Researcher: The target is a carboxypeptidase regulatory-like domain-containing protein from Planctomycetota, possibly just one domain of it. The binder is a nanobody, numbered sequentially along its chain.

Target sequence: MPLPLLFLTAVLGFVGCGGADRPPLGYVTGTVTMEGEPVDNLILFFKPDVGRAATAITDKKGYYRLEYTKGVAGTKLGDTTVLLEWPLGYTAPFAIPARYAGTTSQLKLEVVKGNNTFDIDLEPETEAEKKKAKSTIPLE

Starting nanobody: DVQLQASGGGSVQAGGSLRLSCVASQNIYGYLQFGWYRQVPGSQRERVALIRGDKAKYAGSVEGRFTISRDNAKNSIYLQMNNLKPEDSAVYYCRASMFNFYWGQGTQVTVSS

Structure prediction before any mutation:
Amino acid sequence: MPLPLLFLTAVLGFVGCGGADRPPLGYVTGTVTMEGEPVDNLILFFKPDVGRAATAITDKKGYYRLEYTKGVAGTKLGDTTVLLEWPLGYTAPFAIPARYAGTTSQLKLEVVKGNNTFDIDLEPETEAEKKKAKSTIPLE
Amino acid sequence: DVQLQASGGGSVQAGGSLRLSCVASQNIYGYLQFGWYRQVPGSQRERVALIRGDKAKYAGSVEGRFTISRDNAKNSIYLQMNNLKPEDSAVYYCRASMFNFYWGQGTQVTVSS
């Protein structure tokens, strides 16, 4: 005897157990300055070794608040690399030194439970760093 | 690179005090974060205390008993440990971070009942 297929649609109703796969989060705020001046419109990524990166953008006072996803404050707890970037199409006031930027960032922080304040005073790129960066450009 | 040299461990009876010191090989004014961590054999290393700027955070098991501090003029970070308990016995490590993570060597703390 064939079984009617209409039961499949009733069983596939909404399953309310799609739990929070979100890791525990720490809340992050802070300021970014350079030579004592606020840095506006700078993007921060807080990238853990494993998991989703959280992001923020500074305001005209250099303040930022990190978001894990849109509307959800925070970032994964534990050791994190902080990467800085200018928005696409923005006329940047300075080049971000390699030790803060992209895959070359060395800025390491630990995010803990609760509130975390990370104030970052950027150091300008040194002449040695400028020379080293040029020597790594392939000329083949 | 920053080298960290930890000291001040030793043996003490329960209820006693110890002060751990961690001396950096270079100026620490620009470093964002310092911490003390401890490990017993067979367990994962755990954070005991963390300091960023002038704000400190502690593991619940040590809050009210331990104080982290820093002295930029001496390039040093301290952990004052009061009212020590046998469960505080561990190897204690300091860590600095801003550009990479830098660990000190461990210093043994042993608390006898």
């Amino acid at each position: 005897m064939p079984l009617p297929l209409l039961f499949l649609t009733a069983v596939l109703g909404f399953v309310g157990c799609g739990g929070a796969d979100r890791p525990p989060l720490g809340y992050v705020t802070g300021t970014v300055t350079m030579e004592g001046e606020p840095v506006d419109n700078l993007i921060l990524f807080f990238k853990p070794d494993v998991g989703r990166a959280a992001t923020a953008i500074t305001d005209k006072k250099g303040y930022y608040r990190l978001e894990y996803t849109k509307g959800v404050a925070g970032t994964k707890l534990g050791d994190t690399t902080v990467l800085l970037e200018w928005p696409l199409g923005y006329t940047a006031p300075f080049a971000i030194p390699a030790r803060y930027a992209g895959t070359t960032s060395q800025l390491k922080l630990e995010v803990v439970k609760g509130n975390n304040t990370f104030d970052i005073d950027l150091e300008p790129e040194t002449e040695a760093e400028k020379k080293k960066a040029k020597s790594t450009i392939p000329l083949e | 690179d920053v080298q960290l040299q930890a000291s001040g461990g030793g043996s003490v009876q329960a209820g006693g005090s110890l002060r751990l010191s961690c001396v950096a090989s270079q100026n620490i004014y620009g470093y964002l974060q310092f911490g003390w961590y401890r490990q017993v054999p067979g367990s994962q290393r755990e954070r005991v205390a963390l300091i960023r700027g002038d704000k400190a955070k502690y593991a619940g098991s040590v809050e009210g008993r331990f104080t982290i501090s820093r002295d930029n003029a001496k390039n040093s970070i301290y952990l004052q440990m009061n009212n020590l308990k046998p469960e505080d016995s561990a190897v204690y490590y300091c860590r600095a971070s801003m550009f990479n993570f830098y660990w000190g060597q461990g210093t043994q703390v042993t608390v006898s009942s």

Where is the site?

Modeller: It centres on the target's strand from Lys108 to Glu110, with Asp79, helical Arg99 and Tyr100, and the loops and strand running on to Glu123. All structures and binding outcomes here are computed, not measured.

Researcher: With the starting design as the baseline, the first trial puts leucine in place of Phe99 and isoleucine in place of Phe101, in CDR3. Phe99 rests against the target's Arg99, Tyr100 and Gln106, and Phe101 against its Asp79, Lys108 and Leu109. Where does the variant land?

Modeller: Far below the baseline, with no reliable binding pose predicted. Smaller aliphatic side chains may not replace the broad contact of the rings.

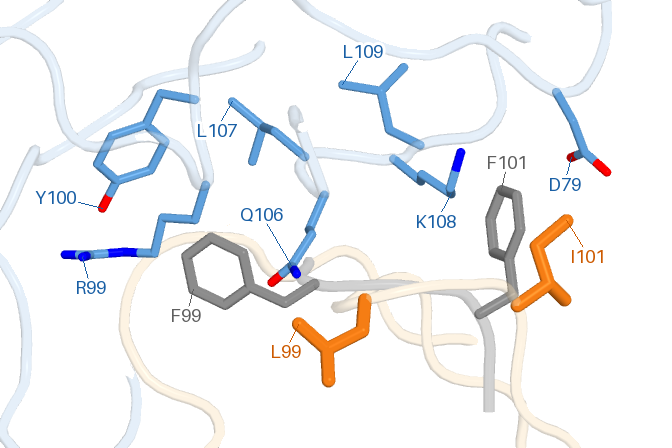
Leucine in place of Phe99 and isoleucine in place of Phe101 near the target's Tyr100 and Lys108, with old side chains gray, new ones orange and target residues blue. In every panel, a dashed line is a polar contact in that particular model; only those that persist from model to model count as bonds in the text.

Researcher: Next come valine in place of Arg52 and proline in place of Arg95. Arg52 hydrogen-bonds to the target's Asn116 and touches its Phe118, while Arg95 forms salt bridges with its Asp79 and Glu110. Does this impair binding?

Modeller: Yes, predicted binding is severely impaired, and the complex is uncertain. Neither replacement can pair with an acid, and proline may also distort the base of CDR3.

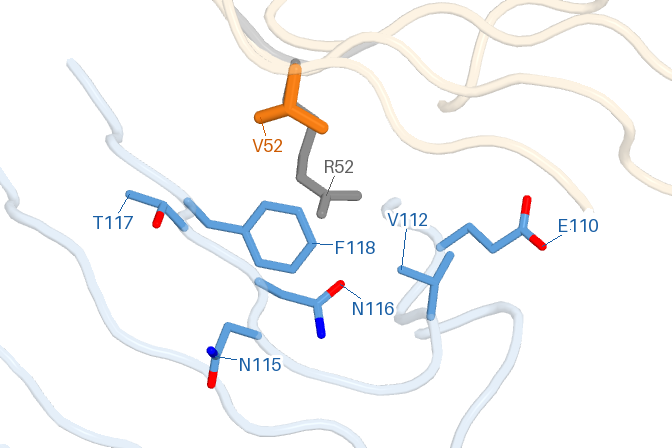
Valine in place of Arg52, laid onto the baseline pose near the target's Asn116 and Phe118.

Researcher: Take asparagine in place of Gln33 and serine in place of Lys55. Gln33 lies against the target's Glu110 and hydrogen-bonds to its backbone; Lys55 only grazes the target's Thr117. Should this pair be avoided?

Modeller: Yes, predicted binding drops sharply, with no dependable pose. Asparagine keeps the amide but is one carbon shorter, so it may not reach that backbone.

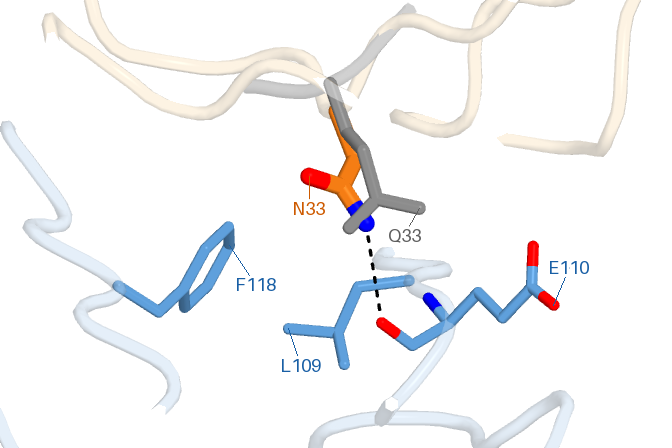
Asparagine in place of Gln33, beside the target's Leu109, Glu110 and Phe118.

Researcher: Now lysine in place of Gly30, which has no steady target contact, and arginine in place of Met98, whose backbone hydrogen-bonds to that of the target's Lys108. Is binding lower or higher?

Modeller: Higher in the prediction, so this becomes the baseline. Arg98 keeps the backbone bond and adds a salt bridge to the target's Glu123, although the binder's Arg52 leaves the target's Phe118. The new charge pair is a plausible reason. Lys30 makes no lasting contact, but its contribution cannot be excluded.

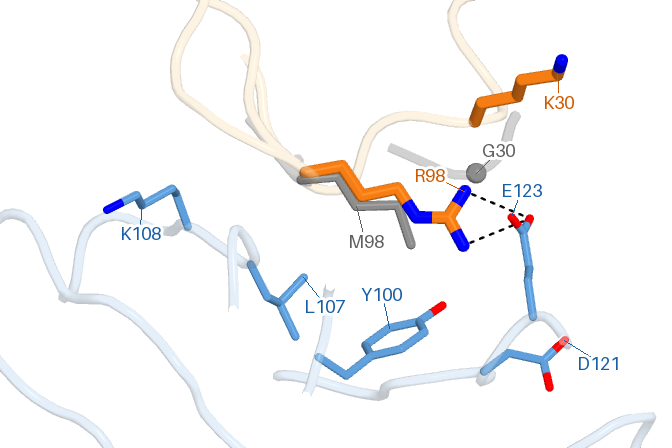
Arginine in place of Met98 and lysine in place of Gly30, with the target's Lys108, Asp121 and Glu123.

Researcher: In this baseline, Gln33 also touches the target's Leu109, and the binder's Gly53 has no steady contact. Explain what asparagine in place of both Gln33 and Gly53 does.

Modeller: It greatly impairs predicted binding. Asn53 hydrogen-bonds to the backbone of the target's Thr117, but Asn33 loses Glu110 and only brushes Lys108. The binder's Leu50 also leaves Glu110, and its Arg52 and Ser97 lose hydrogen bonds. Shortening residue 33 may unsettle its neighbours.

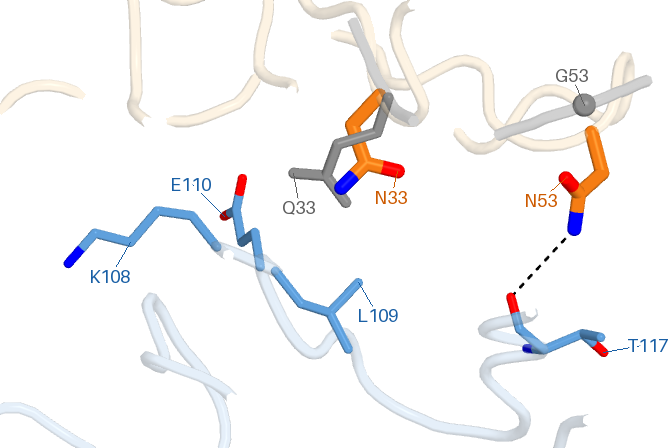
Asparagine in place of Gln33 and of Gly53, with the target's Lys108, Glu110 and Thr117.

Researcher: Another trial pairs asparagine in place of Gln33 with aspartate in place of Asn100, which bonds backbone to backbone with the target's Gln106. Where does that land?

Modeller: Far below the baseline in predicted binding. Both new residues barely meet the target, losing the bonds to Glu110 and Gln106, and the binder's Arg52 loses its bond to the target's Asn116. Asn33 has now fared badly with three different partners, which suggests glutamine's reach matters.

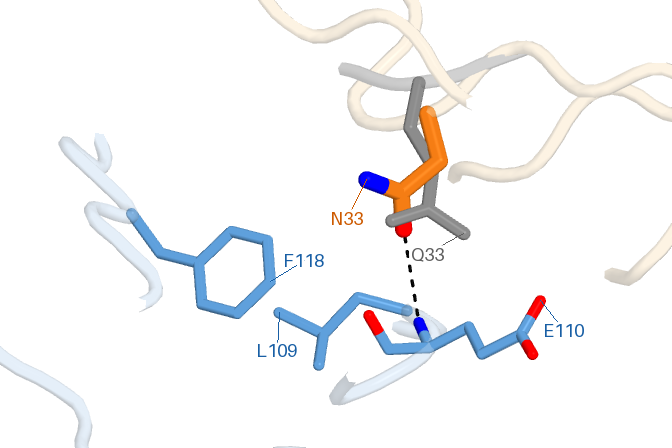
Asparagine in place of Gln33, with the target's Leu109, Glu110 and Phe118.

Researcher: Consider tryptophan in place of Arg52 and tyrosine in place of Phe101. Arg52 now hydrogen-bonds to the target's Asn116 and the backbones of its Glu110 and Thr117; Phe101 still contacts its Asp79, Lys108 and Leu109. Is binding impaired?

Modeller: No, predicted binding is left about intact, and the baseline stays. Trp52 lies against the target's Val112, Asn116 and Phe118 and keeps the Thr117 bond. Tyr101 retains the ring contacts and adds a hydrogen bond to the Leu109 backbone. These gains may offset the polar contacts lost.

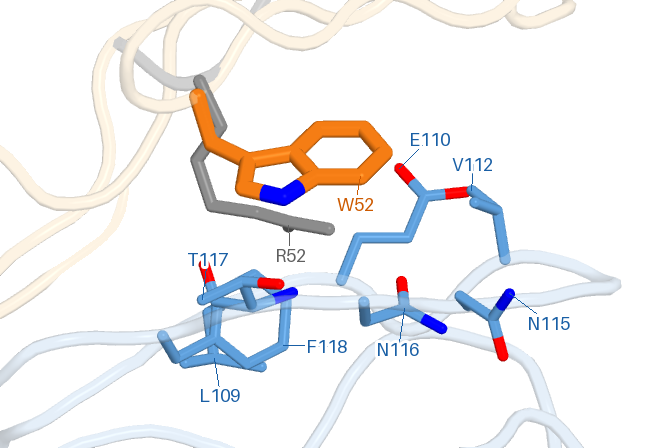
Tryptophan in place of Arg52, near the target's Val112, Asn116, Thr117 and Phe118.

Researcher: What about isoleucine in place of Phe99 and proline in place of Phe101? The rings cover the target's Arg99, Tyr100, Gln106 and Leu107, and its Asp79, Lys108 and Leu109, respectively. Should this be avoided?

Modeller: Yes, expected binding falls steeply, and no convincing pose emerges. Removing both rings again seems costly, and proline may bend the loop as well.

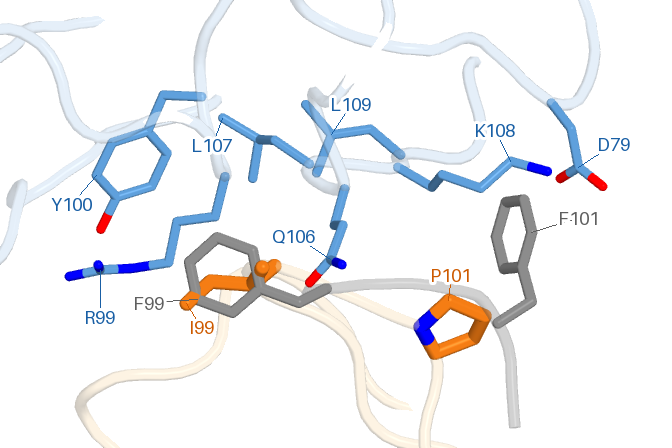
Isoleucine in place of Phe99 and proline in place of Phe101, near the target's Asp79, Tyr100 and Lys108.

Researcher: Then asparagine in place of Arg98, the partner of the target's Glu123, with tryptophan in place of Phe101, beside its Lys108. Lower or higher?

Modeller: Predicted binding is lower. Asn98 keeps the backbone bond to Lys108 but loses Glu123, while Trp101 keeps the old contacts and extends to the target's Glu110. The missing salt bridge could explain it, as could the bulkier ring.

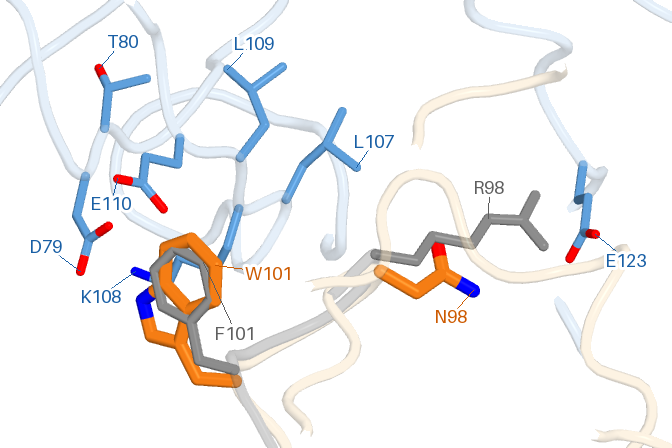
Tryptophan in place of Phe101 and asparagine in place of Arg98, with the target's Lys108, Glu110 and Glu123.

Researcher: Explain the effect of phenylalanine in place of Leu32, which now touches the target's Phe118, and proline in place of Arg98, which holds its Lys108 and Glu123.

Modeller: The pair badly impairs predicted binding and leaves the pose unresolved. Proline has neither a charge nor a backbone NH, so it probably disrupts both interactions. The larger residue 32 may also crowd the interface.

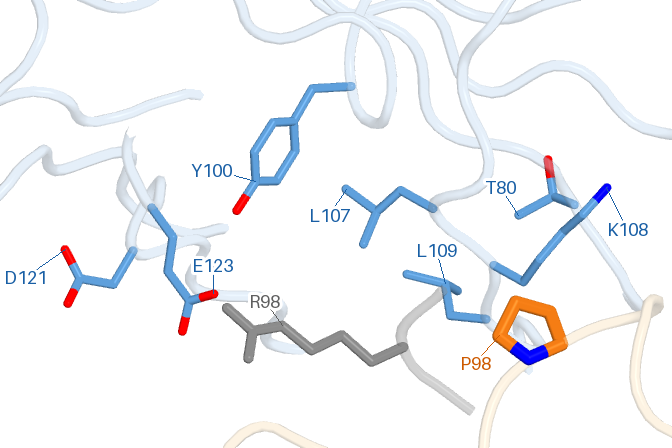
Proline in place of Arg98, laid onto the baseline pose near the target's Lys108 and Glu123.

Researcher: Suppose we have aspartate in place of Arg98 and tryptophan in place of Phe101, again at the contacts with the target's Glu123 and Lys108. Where does this land?

Modeller: Below the baseline, by prediction. Asp98 keeps the Lys108 backbone bond but loses Glu123, which it would tend to repel. Trp101 again reaches the target's Glu110, and the binder's Asn100 loses its bond to Gln106. Both tryptophan variants at 101 lack Arg98, so the causes remain entangled.

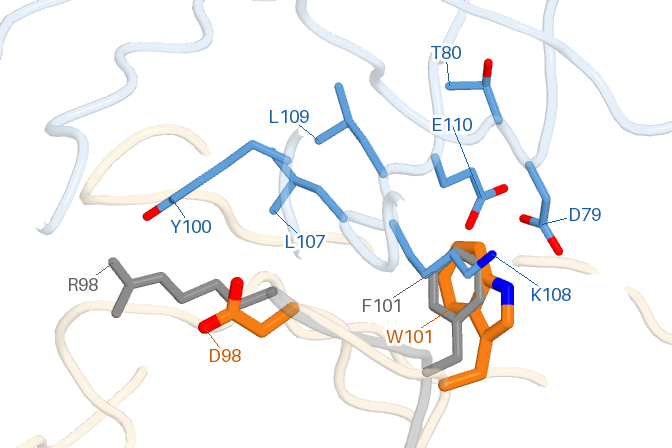
Tryptophan in place of Phe101 and aspartate in place of Arg98, with the target's Asp79, Lys108 and Glu110.

Researcher: In CDR1, take tryptophan in place of Leu32, next to the target's Phe118, and tyrosine in place of Gln33, next to its Leu109 and Glu110. Do they impair binding?

Modeller: Yes, heavily, and the prediction offers no trustworthy pose. Adjacent large rings may not fit, and tyrosine is unlikely to reproduce glutamine's bond to the Glu110 backbone.

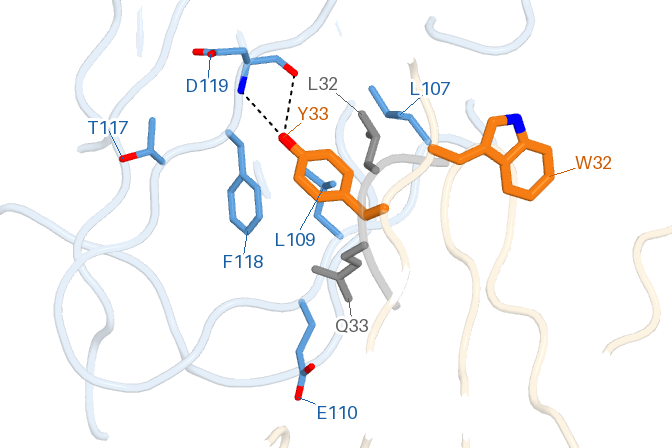
Tyrosine in place of Gln33 and tryptophan in place of Leu32, near the target's Leu109, Glu110 and Phe118.

Researcher: Now phenylalanine in place of Arg95, which pairs with the target's Asp79 and Glu110, and lysine in place of Arg98, which pairs with its Glu123. Should these be avoided?

Modeller: Together, yes: predicted binding drops a long way, with no settled pose. Lysine preserves the charge at 98, so the likelier cause is leaving Asp79 and Glu110 facing an uncharged ring.

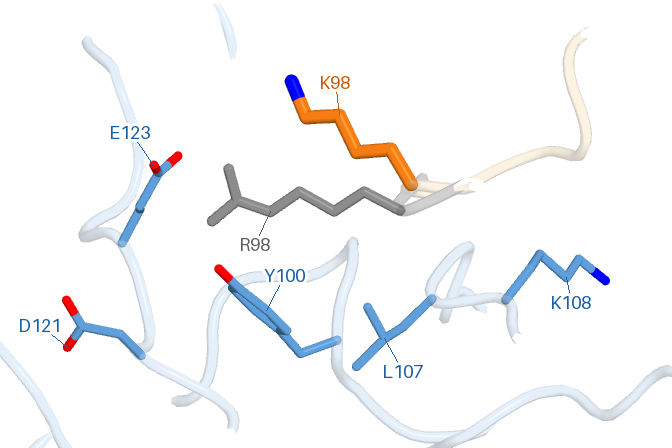
Lysine in place of Arg98, laid onto the baseline pose near the target's Lys108 and Glu123.

Researcher: In CDR2, take asparagine in place of Gly53, which makes no steady contact, and phenylalanine in place of Lys57. That lysine touches the target's Val112 and hydrogen-bonds to the backbones of its Lys113 and Asn115. Lower or higher?

Modeller: Predicted binding is higher, and this becomes the baseline. Asn53 bonds to the target's Thr117 backbone, and Phe57 rests on Val112. Lysine's hydrogen bonds go, as does the one from the binder's Ser97 to the target's Lys108. The new bond and a nonpolar partner for valine may outweigh those losses. Asn53 made the same bond in an earlier, much poorer variant, which points further to Asn33 as the problem there.

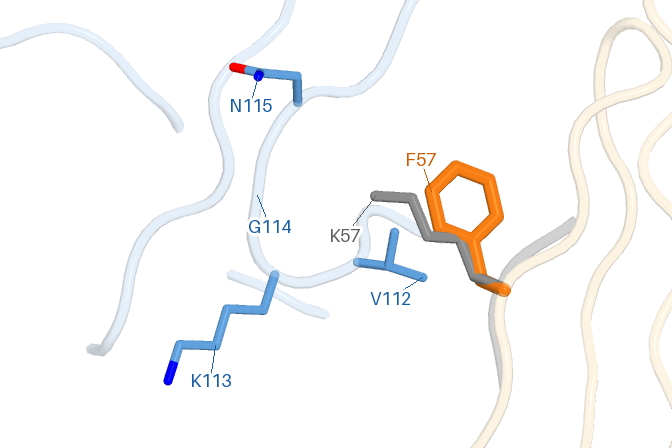
Phenylalanine in place of Lys57, near the target's Val112, Lys113 and Asn115.

Researcher: Explain what follows from threonine in place of Asn53, bonded to the target's Thr117, and leucine in place of Phe101, now against its Asp79 and Lys108.

Modeller: Predicted binding is impaired. Thr53 has no steady contact, and Leu101 keeps only Lys108. Both side chains may be too small to reach their former partners.

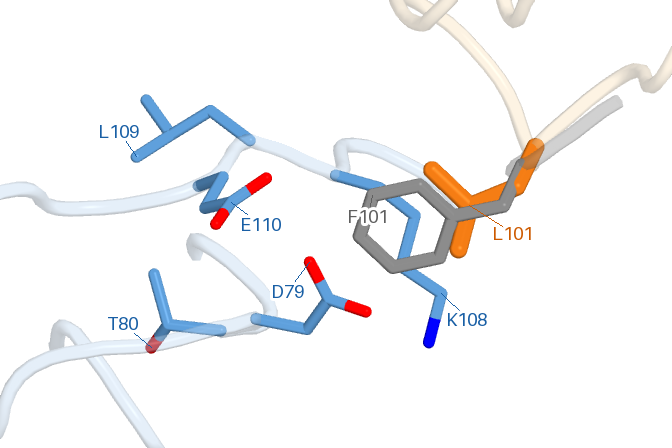
Leucine in place of Phe101, near the target's Asp79, Lys108 and Glu110.

Researcher: Which design is best overall?

Modeller: The one carrying Lys30, Asn53, Phe57 and Arg98. It is predicted to bind far better than the start, with a confidently modelled interface.

Its sequence: DVQLQASGGGSVQAGGSLRLSCVASQNIYKYLQFGWYRQVPGSQRERVALIRNDKAFYAGSVEGRFTISRDNAKNSIYLQMNNLKPEDSAVYYCRASRFNFYWGQGTQVTVSS

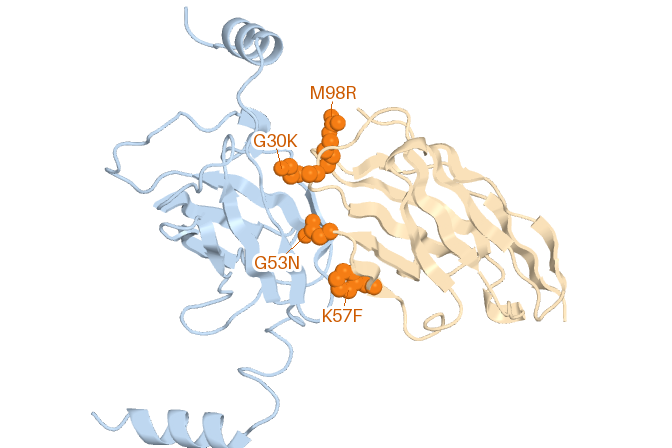
The whole final complex, with the target pale blue, the binder pale orange and side chains that differ from the start as orange spheres.

Researcher: So what does this target want from a binder?

Modeller: The predictions favor surrounding the target's Glu110 with polar partners: Gln33 at its backbone, framework Tyr37 and Arg47, and Arg95, which also pairs with Asp79. They favor an aromatic ring at binder position 99 and phenylalanine, or perhaps tyrosine, at 101, with backbone bonds from 98 and 100 to the target's Lys108 and Gln106. Arginine is favored at 98, although its Glu123 salt bridge is absent from the final model. In CDR2, they favor arginine or possibly tryptophan at 52, asparagine at 53 for the target's Thr117, and phenylalanine at 57 for its Val112.

Substitutions always came in pairs, so individual effects are inferred. The predictions argue against shortening Gln33, crowding 32 and 33 with rings, removing the charge at 95, swapping the CDR3 rings for aliphatic side chains, and putting proline at 95, 98 or 101.